Biochemist: The target is a bacterial type II toxin-antitoxin mRNA interferase toxin of the RelE/StbE family.

Target sequence: MKSVHTRQFKKLFDRLPPHIQEIARRKFELFQTNPYHPSFHRRIIQSTAHLPYPHHEFRITREYRATCFMDGDIHVWVFIGSHATFDQTY

Starting nanobody, numbered sequentially: QVQLQESGGGLVQAGGSLKLSCTASGLTIGIPTMGWFRQIARKKREFVASINLNDDSTNYLDSVKGRFIISRDDAKNTLYLQMNSLKPEDTAVYYCAATMSIRLSTDPEKYPYWGQGTQVTVSS

Here is the predicted structure of the unmutated complex.
Amino acid sequence: MKSVHTRQFKKLFDRLPPHIQEIARRKFELFQTNPYHPSFHRRIIQSTAHLPYPHHEFRITREYRATCFMDGDIHVWVFIGSHATFDQTY
Amino acid sequence: QVQLQESGGGLVQAGGSLKLSCTASGLTIGIPTMGWFRQIARKKREFVASINLNDDSTNYLDSVKGRFIISRDDAKNTLYLQMNSLKPEDTAVYYCAATMSIRLSTDPEKYPYWGQGTQVTVSS
């Protein structure tokens, strides 16, 4: 499964609590083997659904989300953070 | 949506310099690629320069290499084009463009987001 982590995603990841960083790394490993695993609760973010590149939301934990958009078969990861920050971004 | 606004155009003598700016606003999260295009009257938009916002790799039209420098300021969401050693043939409307594709492209059809353009006129 092809993924690219944007500079912004990397900056946001570095600001996560260390415990959440560890969970996110494990979730990314799961993503590499099964990008549609039900635990992600993958869905299109409604406010972006009409755009040329809709964004997809993934659950990392109850309180944390990651998002990406598709460039062909490549997942381009753009955001990771708390649900509160997700709501402010989207 | 992404909104792009250019500034910095104007009239300049041959051999002179201008610095164009492009400020991005709206849903700008994770834009991987921005570029500059130009349009000379009645011709198709011509690629000038692009930058990958994740690794700063750049691509330039051959005729502007060494004279034009694309750069960005992350904190201001602003893209720049420093234009040096300007020639009359550089006269055009310059457009800022953005795409969600991570691949640098010279094809204007790959860019869904465009500014309104800024006129650059280089006199002899």

Structural biologist: All structures and effects on binding here are computed, not measured.

Biochemist: What does the nanobody mutant P32N+M100K+P112K do?

Structural biologist: Predicted affinity rises, making it the incumbent, the design that further mutations build on. K100 keeps methionine's packing against target Y53 and F69 and adds a hydrogen bond to H55, as lysine's long chain and polar tip allow. K112 rests on target P52, which proline only grazed, while N32 stays marginal. Binder I29 also gains target Y90. No single mutation can take the credit.

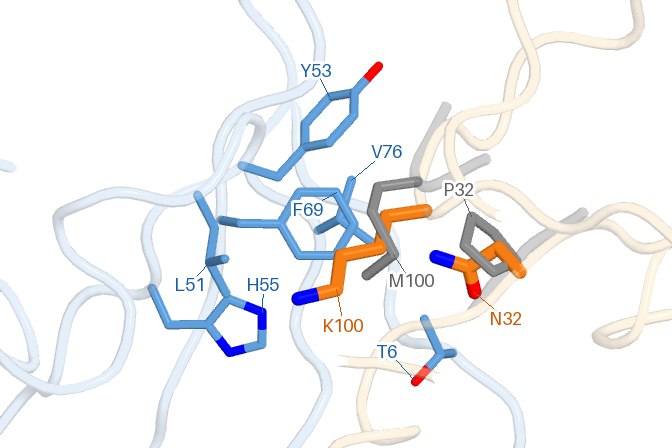
M100K and P32N near target Y53, H55 and F69, with old side chains gray, new ones orange and target residues blue. Here and below, any dashes link polar atoms that lie close in one sampled model; only those that persist from model to model count as bonds in the text.

Biochemist: What about G30W+L53Q+N54L on top of that?

Structural biologist: The predicted effect is strongly negative, with no reliable binding arrangement. Binder G30 and L53 made backbone hydrogen bonds to target Q8 and R7, respectively, and N54 bonded to R7 while touching T6. Leucine lacks asparagine's hydrogen-bonding amide, and tryptophan adds considerable bulk; either could contribute.

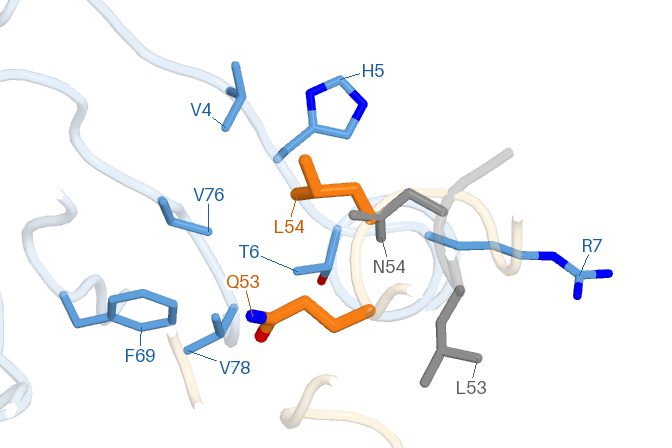
N54L and L53Q beside target T6 and R7.

Biochemist: And N32Q+K100I+I102R?

Structural biologist: It is expected to be a weaker binder. I100 still meets target Y53 and F69 but cannot hydrogen-bond to H55. R102 forms a salt bridge with target D71, giving up isoleucine's backbone bond there and its packing against V4, I74 and V76. Binder S101 loses its D71 bond too, and Q32 remains peripheral. The new charge pair seems poor compensation.

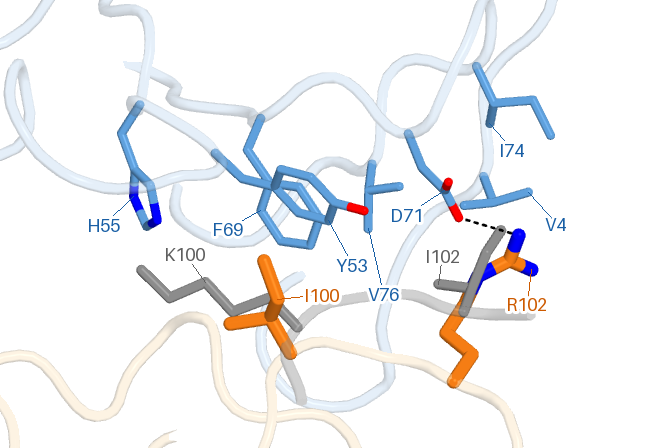
I102R and K100I among target V4, Y53, F69, D71 and I74.

Biochemist: How does I29H+N32I fare?

Structural biologist: Predicted affinity falls sharply, and the nanobody cannot be placed with confidence. N32 had little contact, but I29 lay against target Q8, V78, F79, T89 and Y90. A more polar histidine may suit that largely hydrophobic patch poorly.

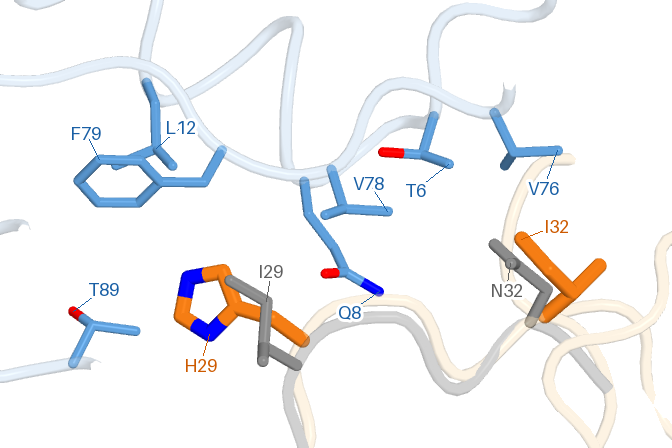
I29H and N32I near target Q8, V76, V78 and F79.

Biochemist: What happens with G30V+N54Y?

Structural biologist: That pair is computed to be highly unfavorable, leaving no trustworthy complex. Valine restricts the backbone where glycine bonded to target Q8, and tyrosine replaces a compact amide beside target T6 and R7 with a large ring. Disrupted hydrogen bonding is a plausible cause.

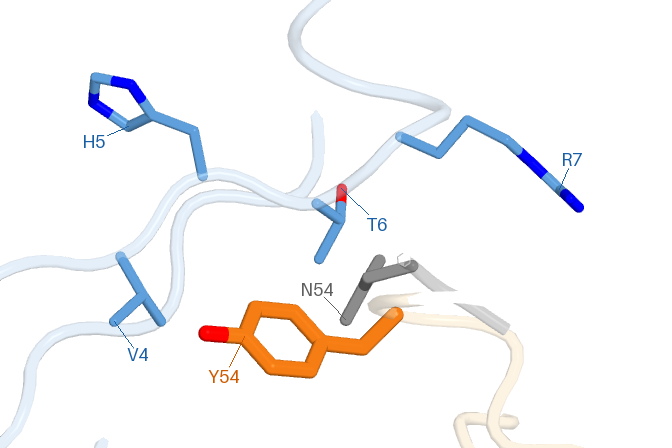
N54Y beside target V4, H5, T6 and R7.

Biochemist: And N32D+I102F?

Structural biologist: A much weaker binder is expected, with its position unresolved. Aspartate brings charge to where N32 skimmed target T6, F69 and V76. Phenylalanine keeps position 102 hydrophobic, but its rigid ring may not fit where isoleucine met target V4, I74 and V76.

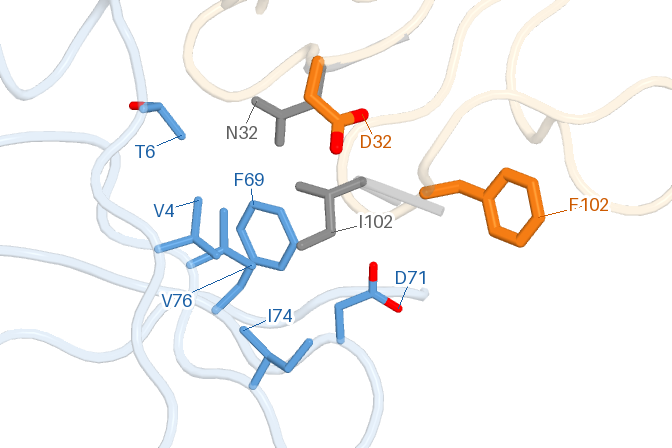
I102F and N32D, overlaid on the earlier design's pose, near target V4, F69, I74 and V76.

Biochemist: What comes of I29E+N32T+L53D?

Structural biologist: Predicted affinity falls steeply, and no dependable pose emerges. Glutamate would put a charge where I29 packed against target V78 and F79, which is probably costly. The contributions of the other two mutations cannot be separated.

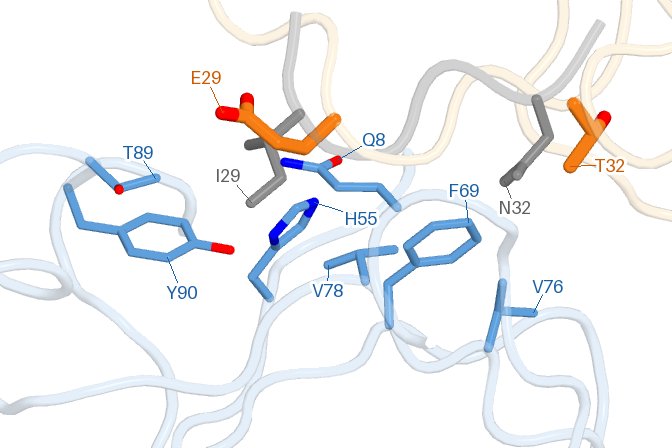
I29E and N32T near target F69, V76, V78 and Y90.

Biochemist: How about N32Q+K100P?

Structural biologist: The predicted effect is positive, and this becomes the incumbent. Glutamine, one carbon longer than asparagine, turns glancing contact with target F69 and V76 into proper packing. P100 retains target Y53 and F69, though the H55 bond goes, and binder I29 loses target F79 and T89. Proline may steady CDR3 while presenting its ring to the aromatics. Q32 stayed peripheral alongside I100 and R102, so its fit appears to depend on context.

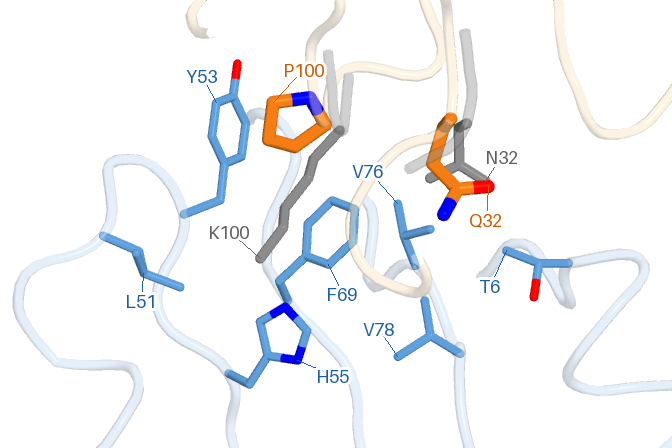
K100P and N32Q with target Y53, H55, F69 and V76.

Biochemist: What does L53V+S101H+I102K do?

Structural biologist: It is computed to be very unfavorable, without a convincing bound structure. Binder S101 and the I102 backbone both hydrogen-bonded to target D71. Lysine might look a natural partner for that acid, but it replaces a side chain lying on hydrophobic residues, and histidine may be too large to reproduce serine's bond.

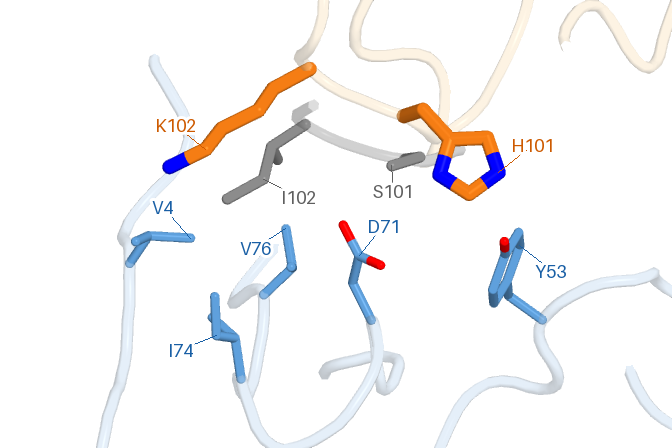
I102K and S101H around target V4, D71, I74 and V76.

Biochemist: And I29N+R103L?

Structural biologist: Predicted affinity falls. N29 exchanges packing against target Y90 for a hydrogen bond and touches V78. L103 loses arginine's salt bridge to target D71 and finds no lasting partner. That lost charge pair may explain the decline, although reduced hydrophobicity at 29 could share the blame.

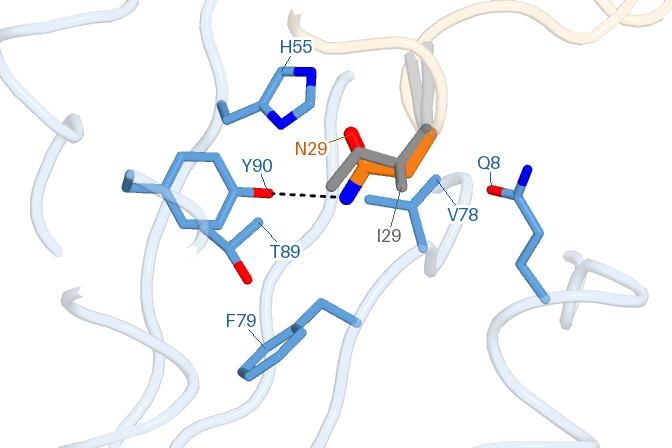
I29N near target V78 and Y90.

Biochemist: What is the result for L27F+S101I?

Structural biologist: The predicted effect is negative. F27 keeps leucine's contact with target Y90 and adds T48, L51 and H55, while I101 leans on target Y53. However, serine's hydrogen bond to target D71 disappears, along with binder R103's salt bridge. Extra packing apparently does not make up for those polar interactions.

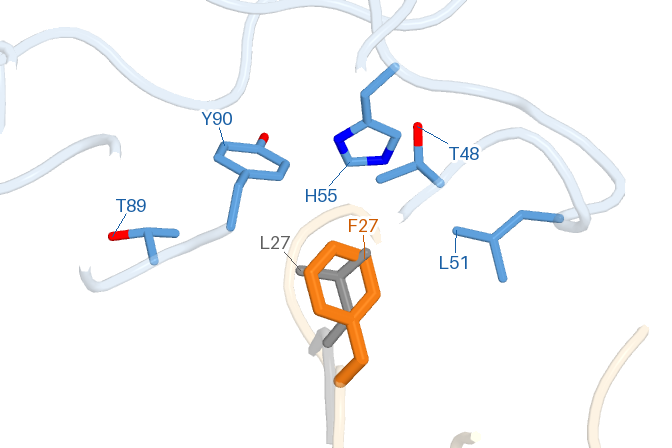
L27F among target T48, L51, H55 and Y90.

Biochemist: How does T33G+N54D+D56G compare?

Structural biologist: It is expected to bind more weakly. D54 still touches target T6 and bonds to the R7 backbone, but its own backbone bond is lost, and G56 gives up the R7 salt bridge. Position 33 has no stable contact either way. Binder Q32 also loses target V76, and I102 loses V4, perhaps because the glycines loosen the loops.

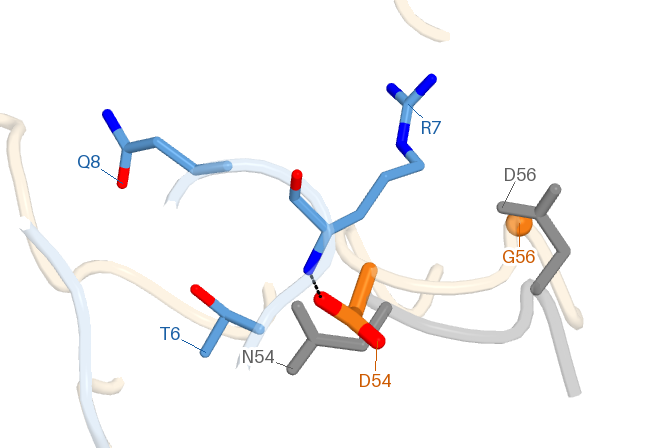
N54D and D56G beside target T6, R7 and Q8.

Biochemist: What about G30P+I102N+Y113N?

Structural biologist: The predicted effect is severely negative, and the binding geometry is uncertain. Binder G30 and Y113 only brushed the target, whereas I102 packed against V4, I74 and V76. Polar asparagine probably serves that patch badly, and proline could distort CDR1.

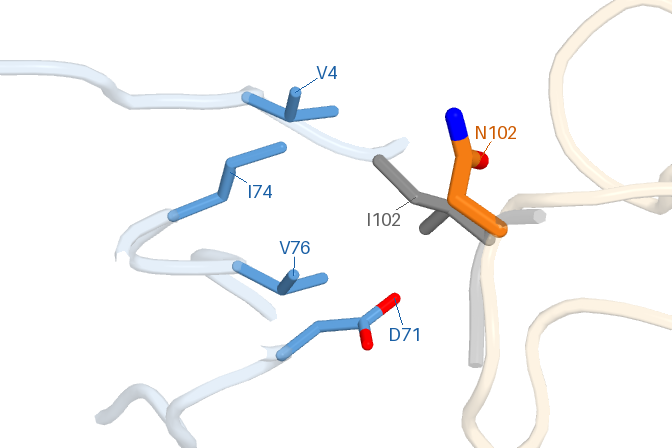
I102N, overlaid on the earlier design's pose, with target V4, D71, I74 and V76.

Biochemist: And G30D+K112Y?

Structural biologist: This mutant is computed to be favorable and takes over as incumbent. Where glycine hardly reached target H55 and F69, aspartate hydrogen-bonds to H55; a carboxylate is a good acceptor for histidine's ring NH. Y112 keeps lysine's contact with target P52 but not Y53, which binder S101 now meets. The new bond may help, but neither mutation is tested alone.

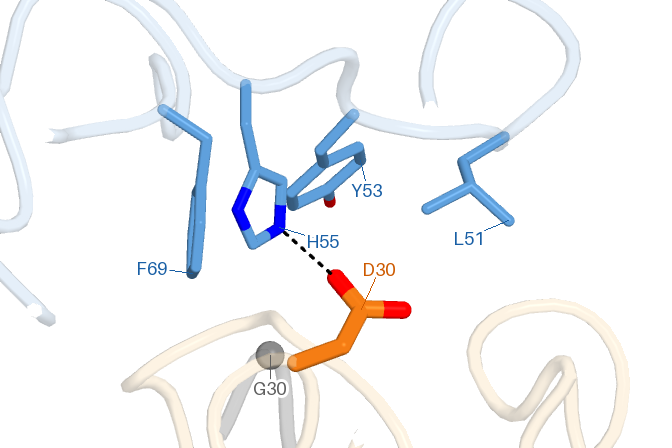
G30D near target L51, Y53, H55 and F69.

Biochemist: What follows from I29E+L53M?

Structural biologist: Predicted affinity falls a long way. M53 preserves the backbone bond to target R7, but E29 retains only V78 from isoleucine's contacts with target Q8, V78 and Y90. This again suggests that a charge at 29 is poorly accommodated.

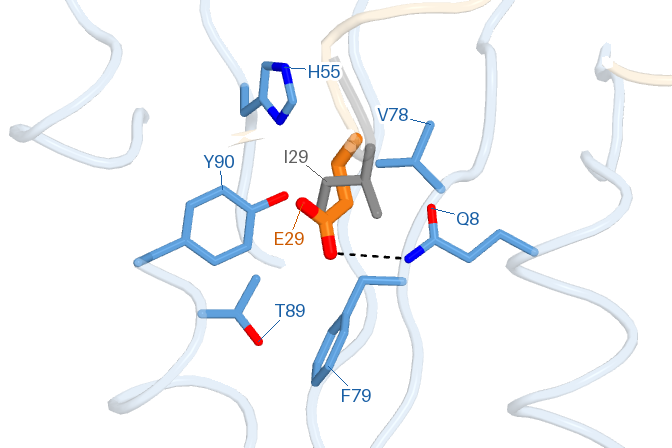
I29E among target Q8, V78 and Y90.

Biochemist: And L53E+Y113W?

Structural biologist: That is computed to be unfavorable. E53 keeps the backbone bond to target R7, and W113 grazes target P52, where tyrosine grazed both L51 and P52. These small contact differences do not explain the result.

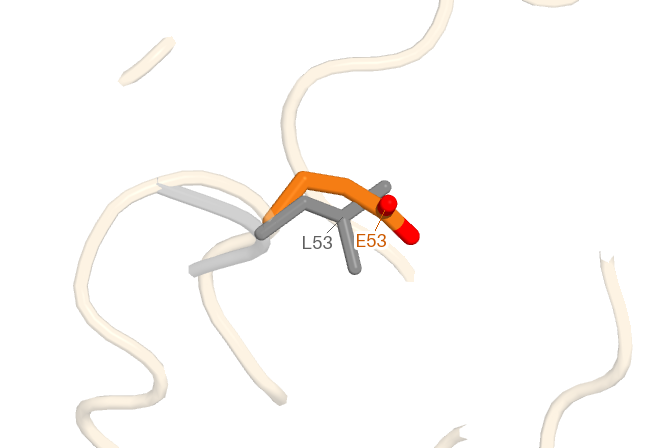
L53E, with no target residue close enough to be drawn.

Biochemist: How does D56G+Y112K turn out?

Structural biologist: A weaker binder is expected. Lysine contacts target P52 as tyrosine did, but G56 loses the salt bridge to target R7, and binder N54 loses its backbone bond to that residue. A looser hold on R7 is the likelier explanation.

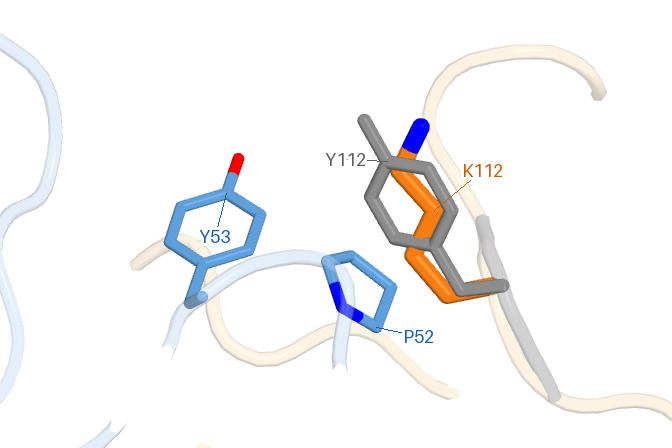
Y112K beside target P52 and Y53.

Biochemist: Which design is best overall?

Structural biologist: The incumbent carrying G30D+P32Q+M100P+P112Y relative to the starting nanobody. It is expected to be a much stronger binder than the start, and its interface is confidently predicted.

Its sequence: QVQLQESGGGLVQAGGSLKLSCTASGLTIDIQTMGWFRQIARKKREFVASINLNDDSTNYLDSVKGRFIISRDDAKNTLYLQMNSLKPEDTAVYYCAATPSIRLSTDPEKYYYWGQGTQVTVSS

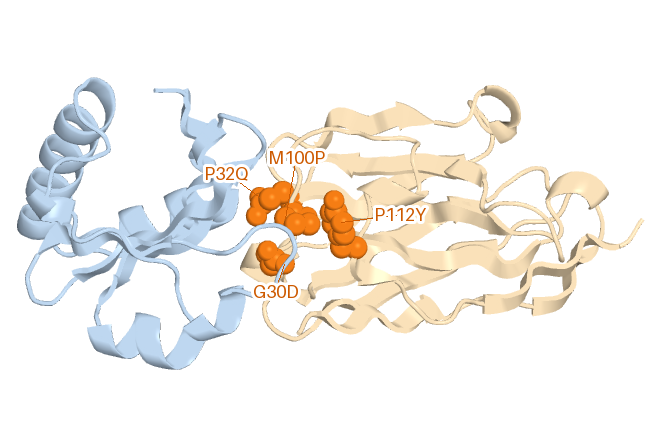
The whole final complex, with the target pale blue, the binder pale orange and side chains differing from the start as orange spheres.

Biochemist: So what does this target want from a binder?

Structural biologist: The predictions favor two isoleucine anchors: binder I29 against target V78 and Y90, and I102 against target I74 and V76. They also favor Q32 reaching target F69 and V76, a compact P100 against target Y53 and F69, and Y112 on target P52. The preferred polar contacts are binder D30 with target H55, N54 and D56 with target R7, and S101 and R103 with target D71.

Avoid charged, polar or aromatic replacements for the anchors, and avoid trading the R7 or D71 bonds for extra packing. Because every mutant combines mutations, these preferences for individual positions remain inferences.